Target, a putative HDIG-domain nucleotidyltransferase from Sporomusaceae (possibly one domain of it): MLNTLSNTSPEIQTMQTDLYDENGILLIAKGMPVTKDLYEKLLARKIARPAKLPVMDKPAVPVENEAAPSDHQIHHYLINTDLFAAAARITQQAIDTVKTNFYLQTHVKDVFLNQPWVYDHSVNVAQLATQIALTLTMPEDDVLLVSQGALLHDIGRSVTENATTSFVLTNDDLIGSSVKHHPTIGSSLLKKAGLPESVSLVALQHHERYSGRGYPRGLTHDATHLHAQIVMLADVFEALTTRRLKNKTFEIAEGLAVMKRGRGTDYNPVVFDALLKMLQGH

Starting minibinder, 64 residues: MEELKRRLPPSVLRMDMRLARMVVRAERKGEPTQMSRLKLQVFGKAFDLSDEILEMAVEAARQE

The two are predicted to dock like this:
């Protein structure tokens, strides 16, 4: 049995559009089969609609929001694994790249200070991706690169959210919607900072999908870096299970049910099984 | 707070206090301490802030 939802509902429907969260993370793709009940739960969680997001020329300075950014399940299950301490050490090592790089530090400060939710999200994704990489028994140098890529995957938001900075607006990759352009912008920033190629590819490719229905390039898994496939999975899981501001989230089991239907189409099946292994026995 | 104002430029103080308030609210809502500490430590490394400075900011946020 591949999907219990298809067994129990005559109202299985195909997603008519991609659904994104407020940060541009693809949560569920057009064409994915869902029950009416699951679709209504997705909408009740106020997940952002895709495809026609406005270009933000001058975003308002955000008023500090008092909503709890970390009242969610992902943090508890992360610390309940044997991997937490090892992953935490690696995450702390990964940020040393920012400490020693003035160009990169400028952009990281801009994102983290003006969009503190992105900081919270980035650390959560880094811990999750690092624990997945450790579960895959990847070499330690590669696990560090995964963690660096995860921490910095949204760095392109410094440009898309501060569209008034002229040095960013002259980038020849800059176009249209800020949501769909942060991967290209982030990759460019990280290349200019002199970071390893895999780190810039994570920023570029973390919204690509296994079967090629992602963005910005529509790459299949054969042309997508493994580190980006790990970070993409961590990114989606964090987005589904983390309460942000006024949004409601999925319970872990609900989030996994949504994601299981994408195993082998949206997600690398080996990486997805590593997430399941991390959550089941640990 | 007055010691933080003496030790930090205003822009750095604002940055540090924004993080500290976020951490305090998360802990009050049940975030595990180990995770909150990691976020403080990663931030401190990124911006060259000592553990002492970060703990002062967290304590100042608790007094609010």
């Amino acid at each position: 049995m591949l999907n219990t939802l298809s067994n129990t509902s005559p109202e299985i429907q195909t997603m008519q559009t991609d659904l994104y969260d407020e940060n541009g993370i693809l949560l569920i793709a057009k064409g994915m089969p869902v029950t009416k009940d699951l679709y209504e739960k997705l909408l009740a969680r106020k997940i952002a609609r895709p495809a026609k997001l406005p270009v933000m020329d001058k975003p308002a300075v955000p008023v500090e929001n008092e909503a709890a950014p970390s009242d969610h399940q992902i943090h508890h299950y992360l610390i309940n694994t044997d991997l937490f301490a090892a992953a935490a050490r690696i995450t702390q090592q990964a940020i040393d790249t920012v400490k020693t790089n003035f160009y990169l530090q400028t952009h990281v400060k801009d994102v983290f200070l003006n969009q503190p939710w992105v900081y919270d999200h980035s650390v959560n994704v880094a811990q999750l991706a690092t624990q997945i990489a450790l579960t895959l028994t990847m070499p330690e140098d590669d696990v560090l690169l995964v963690s660096q890529g995860a921490l910095l995957h949204d760095i392109g938001r410094s440009v898309t959210e501060n569209a008034t900075t002229s040095f960013v607006l002259t980038n020849d990759d800059l176009i249209g919607s800020s949501v769909k352009h942060h991967p290209t912008i982030g990759s460019s920033l990280l290349k200019k900072a002199g970071l390893p190629e895999s780190v810039s590819l994570v920023a570029l490719q973390h919204h690509e999908r296994y079967s090629g229905r992602g963005y910005p390039r529509g790459l299949t898994h054969d042309a997508t870096h493994l580190h980006a496939q790990i970070v993409m999975l961590a990114d989606v899981f964090e987005a589904l299970t983390t309460r942000r501001l006024k949004n409601k989230t999925f319970e872990i089991a609900e989030g996994l049910a949504v994601m299981k239907r994408g195993r082998g189409t949206d997600y690398n099946p080996v990486v997805f099984d590593a997430l399941l292994k991390m959550l089941q026995g640990h | 707070m007055e010691e933080l104002k003496r030790r930090l430029p205003p822009s750095v103080l604002r940055m540090d206090m924004r993080l500290a308030r976020m951490v305090v609210r998360a802990e009050r809502k049940g975030e595990p301490t180990q995770m909150s500490r990691l976020k403080l430590q990663v931030f401190g490394k990124a911006f060259d802030l000592s553990d002492e400075i970060l703990e002062m900011a967290v304590e100042a946020a608790r007094q609010e």

The site was largely helical, with nonpolar target residues such as F84, I95, L113 and V123 lying alongside Y119 and the acidic D96 and D120. Binder helix 3 ran across this surface, flanked by helix 2 and the loop between them. All structures and outcomes were computed rather than measured. Each step made one replacement in the parent sequence, the best design up to that point.

## Step 1: Q63E

Q63E on the target: a large predicted improvement. Neither glutamine nor glutamate at this helix 4 position kept steady contact with the target. Binder R18 gained packing against target P116, but the contacts did not explain so large an effect. The replacement was carried forward.

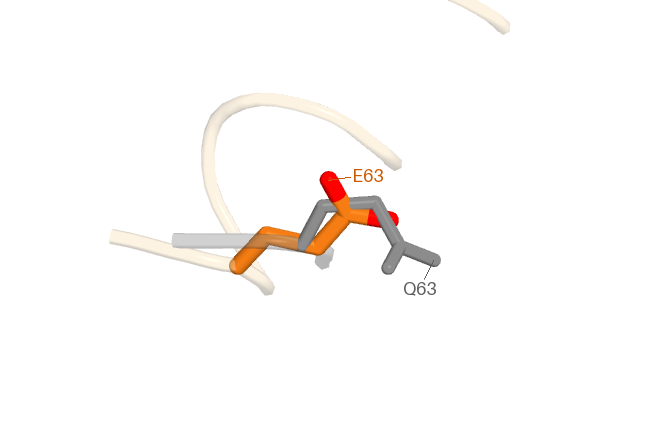
Q63E, with the old side chain gray and the new one orange; target residues, blue in other close-ups, are too distant to be drawn. In every panel, a dashed line is a polar contact in that particular model; the description keeps to bonds found in a majority of the models.

## Step 2: Q41S

In predicted binding, the Q41S variant was severely impaired. The helix 3 glutamine had rested against target Q92, whereas serine formed a hydrogen bond to Q92 and a backbone hydrogen bond to target K99. The binder shifted, and its L19 and M22 lost target Y119 and P116, respectively. The new polar contacts apparently could not repay the lost packing.

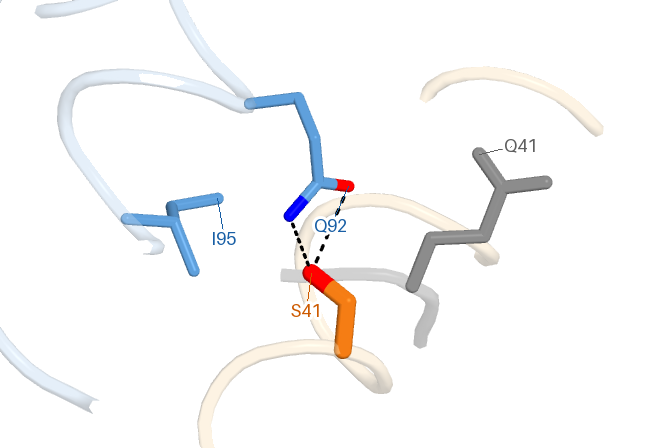
Q41S with target Q92 and I95.

## Step 3: R14V

Applied to the parent sequence, R14V was predicted to disfavor binding strongly. Neither residue consistently touched the target, yet binder M15 and L19 lost target F112, and binder R18 lost target P116. Valine, whose β-branch suits helices poorly, may have disturbed helix 2.

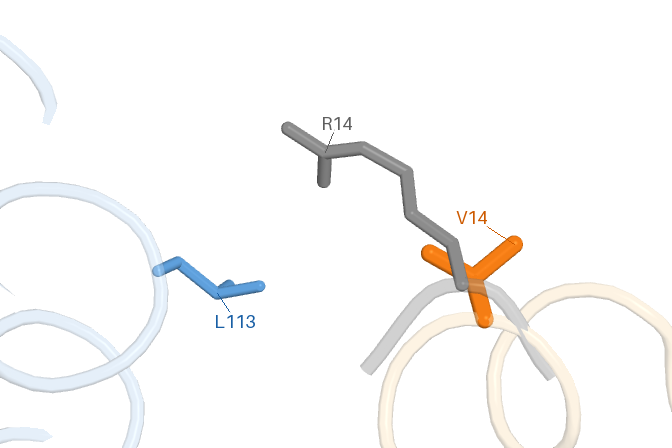
R14V with target L113.

## Step 4: P32M

When P32M was applied, modelled binding persisted essentially unchanged. The loop proline had lain against target H75, while methionine met target I79 in a shifted pose. Binder M15 traded target K109, F112 and L113 for P116 and Y119, so gains and losses plausibly balanced. Proline was retained.

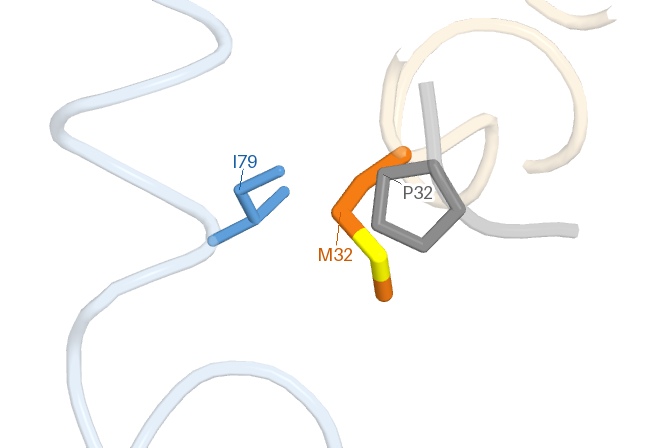
P32M with target I79, the old binder superposed on the new pose.

## Step 5: L38S

The binder was modified through L38S, and its predicted affinity fell steeply. Leucine had reached from helix 3 to target A88, Q92, V123 and Q127, but the serine variant could not be placed reliably. A small polar side chain was probably unable to cover that patch.

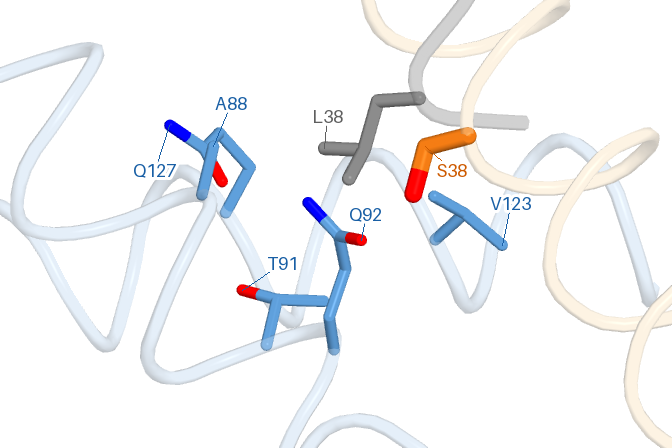
L38S superposed on the earlier pose, with target A88, T91, Q92, V123 and Q127.

## Step 6: M35T

With M35T introduced, computed affinity dropped sharply. The helix 3 methionine had fitted against target V123, N124 and Q127. The variant had no dependable binding geometry, perhaps because the short, polar threonine lacked methionine's reach.

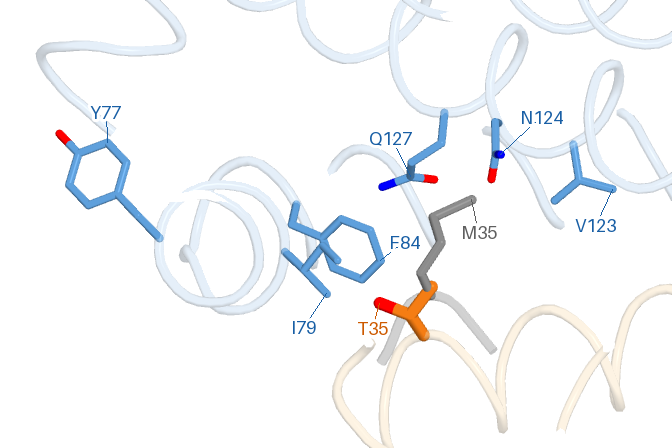
M35T with target Y77, I79, F84, V123, N124 and Q127.

## Step 7: P32G

P32G on the target: a large predicted impairment. Proline's packing against target H75 gave way to a glancing contact with target I79. The pose shifted, and binder R18 lost its hydrogen bond to the backbone of target L113. Since methionine had been tolerated, the likely problem was glycine's missing side chain or its backbone flexibility.

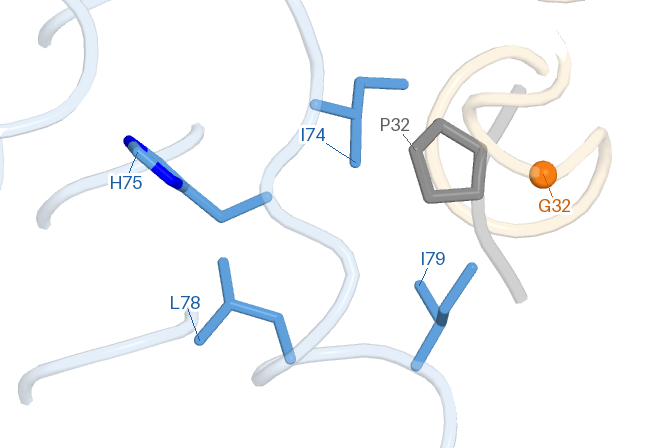
P32G with target I74, H75, L78 and I79.

## Step 8: K45L

In modelled binding, the K45L variant was greatly impaired. The helix 3 lysine had lain along target Q92 and I95, hydrogen-bonded to the Q92 backbone and formed a salt bridge with target D96. Leucine instead met target V98, K99 and Q105 in a different pose. Lysine's charged tip, which leucine lacks, may have helped hold the helix in register.

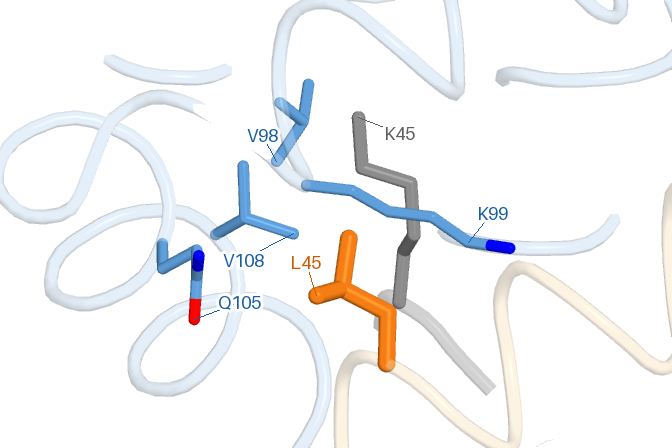
K45L with target V98, K99, Q105 and V108, the old binder superposed on the new pose.

## Step 9: M35I

Applied to the parent sequence, M35I was computed to disfavor binding heavily. No trustworthy arrangement replaced methionine's fit against target V123, N124 and Q127. Isoleucine is nonpolar but β-branched like threonine, suggesting that this position needed a long, flexible shape and that hydrophobicity alone was insufficient.

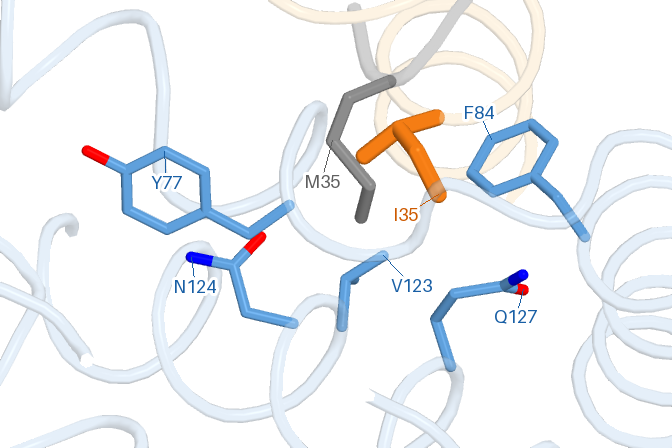
M35I with target Y77, F84, V123, N124 and Q127.

## Step 10: F47M

When F47M was applied, predicted binding weakened. At this end of helix 3, methionine kept phenylalanine's contacts with target V108 and K109 but not Q105. Binder M35 also lost target V123 and Q127, and binder M15 lost target F112. The rigid aromatic ring may have seated the helix better.

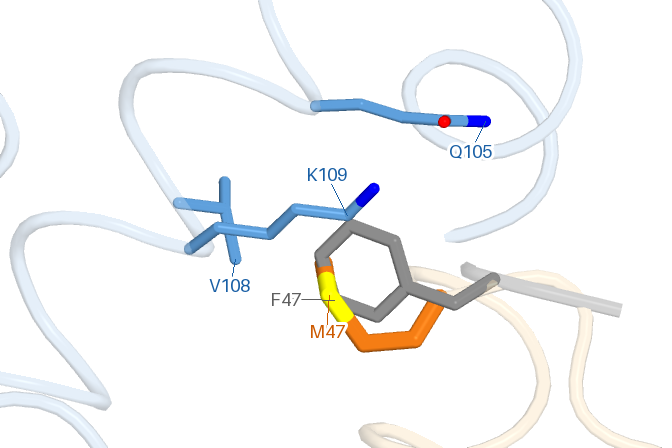
F47M with target Q105, V108 and K109.

## Step 11: L38G

The binder was modified through L38G, and its expected affinity fell substantially. Glycine kept none of leucine's contacts with target A88, Q92, V123 and Q127, and the binder moved. As with serine, lost nonpolar bulk was the likely cause, possibly compounded by a less stable helix.

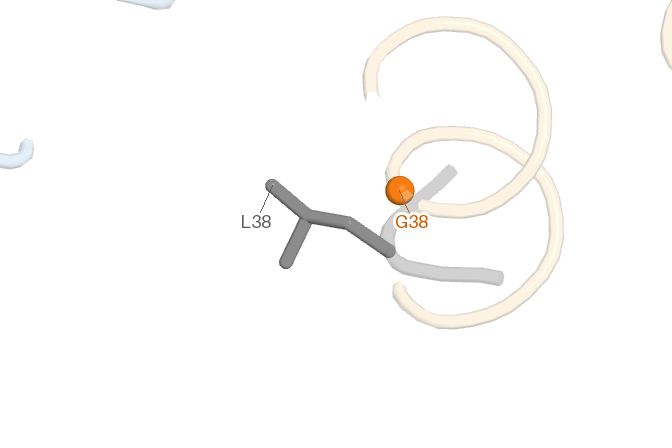
L38G, the old binder superposed on the new pose, with no target residue near enough to be drawn.

## Step 12: A46L

With A46L introduced, predicted affinity rose. The helix 3 alanine had touched target I95 and made a backbone hydrogen bond to target Q105. Leucine gave up that bond but kept I95 and reached target V98, K109 and F112, probably filling spare nonpolar space. In the shifted pose, binder M15 exchanged target K109 and F112 for P116 and Y119, and binder R18 gained a salt bridge with target D120. The replacement joined Q63E in the parent sequence.

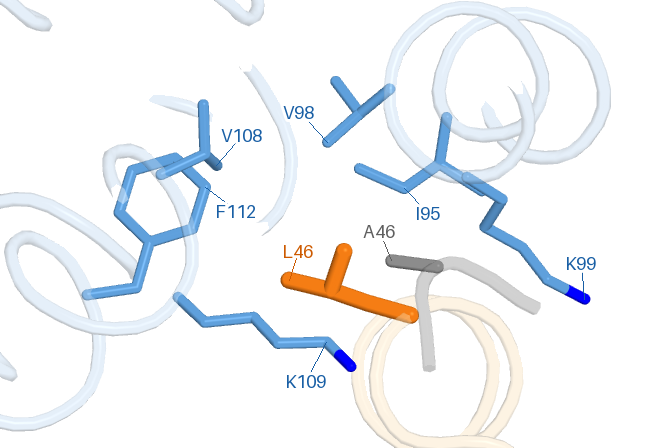
A46L with target I95, V98, K99, V108, K109 and F112.

## Step 13: E31V

E31V on the target: little predicted change. The loop glutamate had leaned on target H72, whereas valine found no lasting partner, suggesting that this contact contributed little. Glutamate was retained.

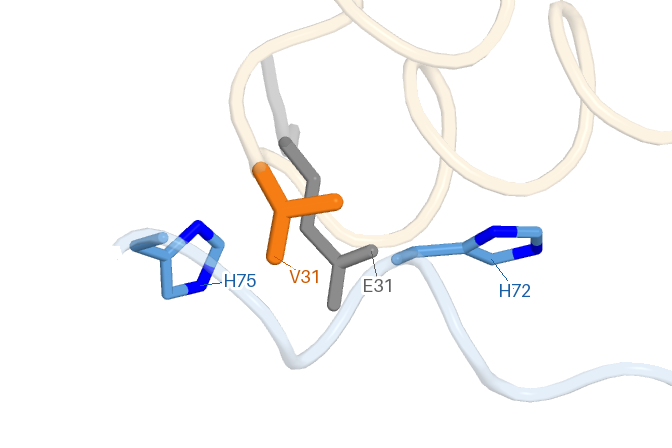
E31V with target H72 and H75.

## Step 14: S36N

In computed binding, the S36N variant was essentially unchanged. Both side chains only grazed target H75 from helix 3. Binder K45 lost its hydrogen bond to the target Q92 backbone, apparently at little cost. Serine was retained.

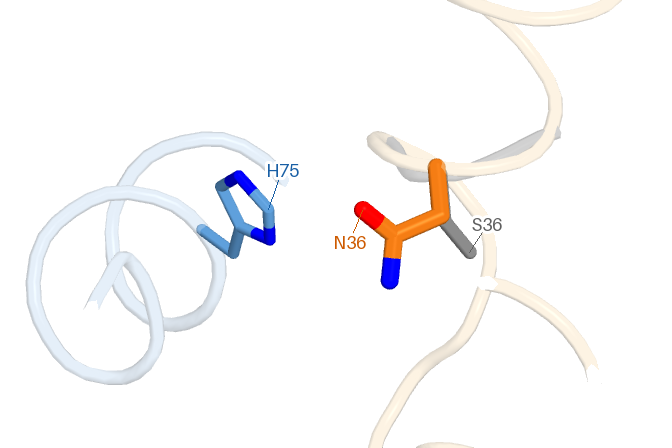
S36N with target H75.

## Resulting design and target preferences

The best design, Q63E+A46L, had a confidently modelled interface and was predicted to bind far better than the starting minibinder.

Final sequence: MEELKRRLPPSVLRMDMRLARMVVRAERKGEPTQMSRLKLQVFGKLFDLSDEILEMAVEAAREE

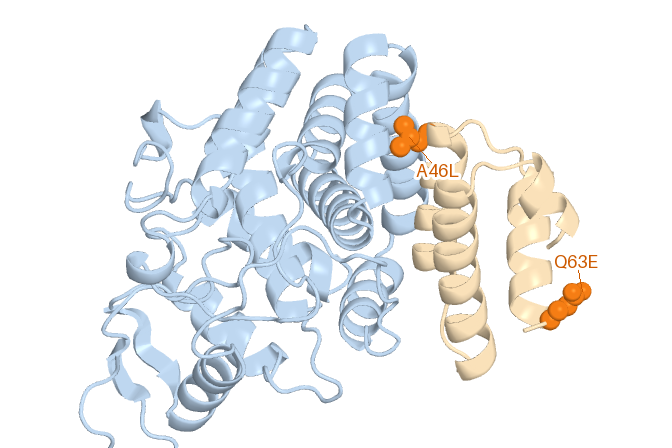
The final complex, with the target pale blue, the binder pale orange and the side chains of Q63E+A46L as orange spheres.

The predictions favored an interface carried by binder helix 3. They preferred flexible methionine at 35 and leucine at 38 against target V123 and Q127, leucine at 46 beside target I95, V98 and F112, and an aromatic ring at 47. Among polar residues, they favored glutamine over serine at 41, and lysine at 45 opposite target D96. Binder K39, V42 and F43, with M15, R18 and L19 in helix 2, engaged the region around target Y119 and D120, although none was varied.

Outside that core, the predictions accepted proline or methionine at binder position 32, tolerated the replacements tried at 31 and 36, and favored glutamate at 63 for reasons the contacts left open. They argued against β-branched residues at 14 and 35, glycine at 32, small residues at 38, and exchanging the charged side chain at 45 for a nonpolar one.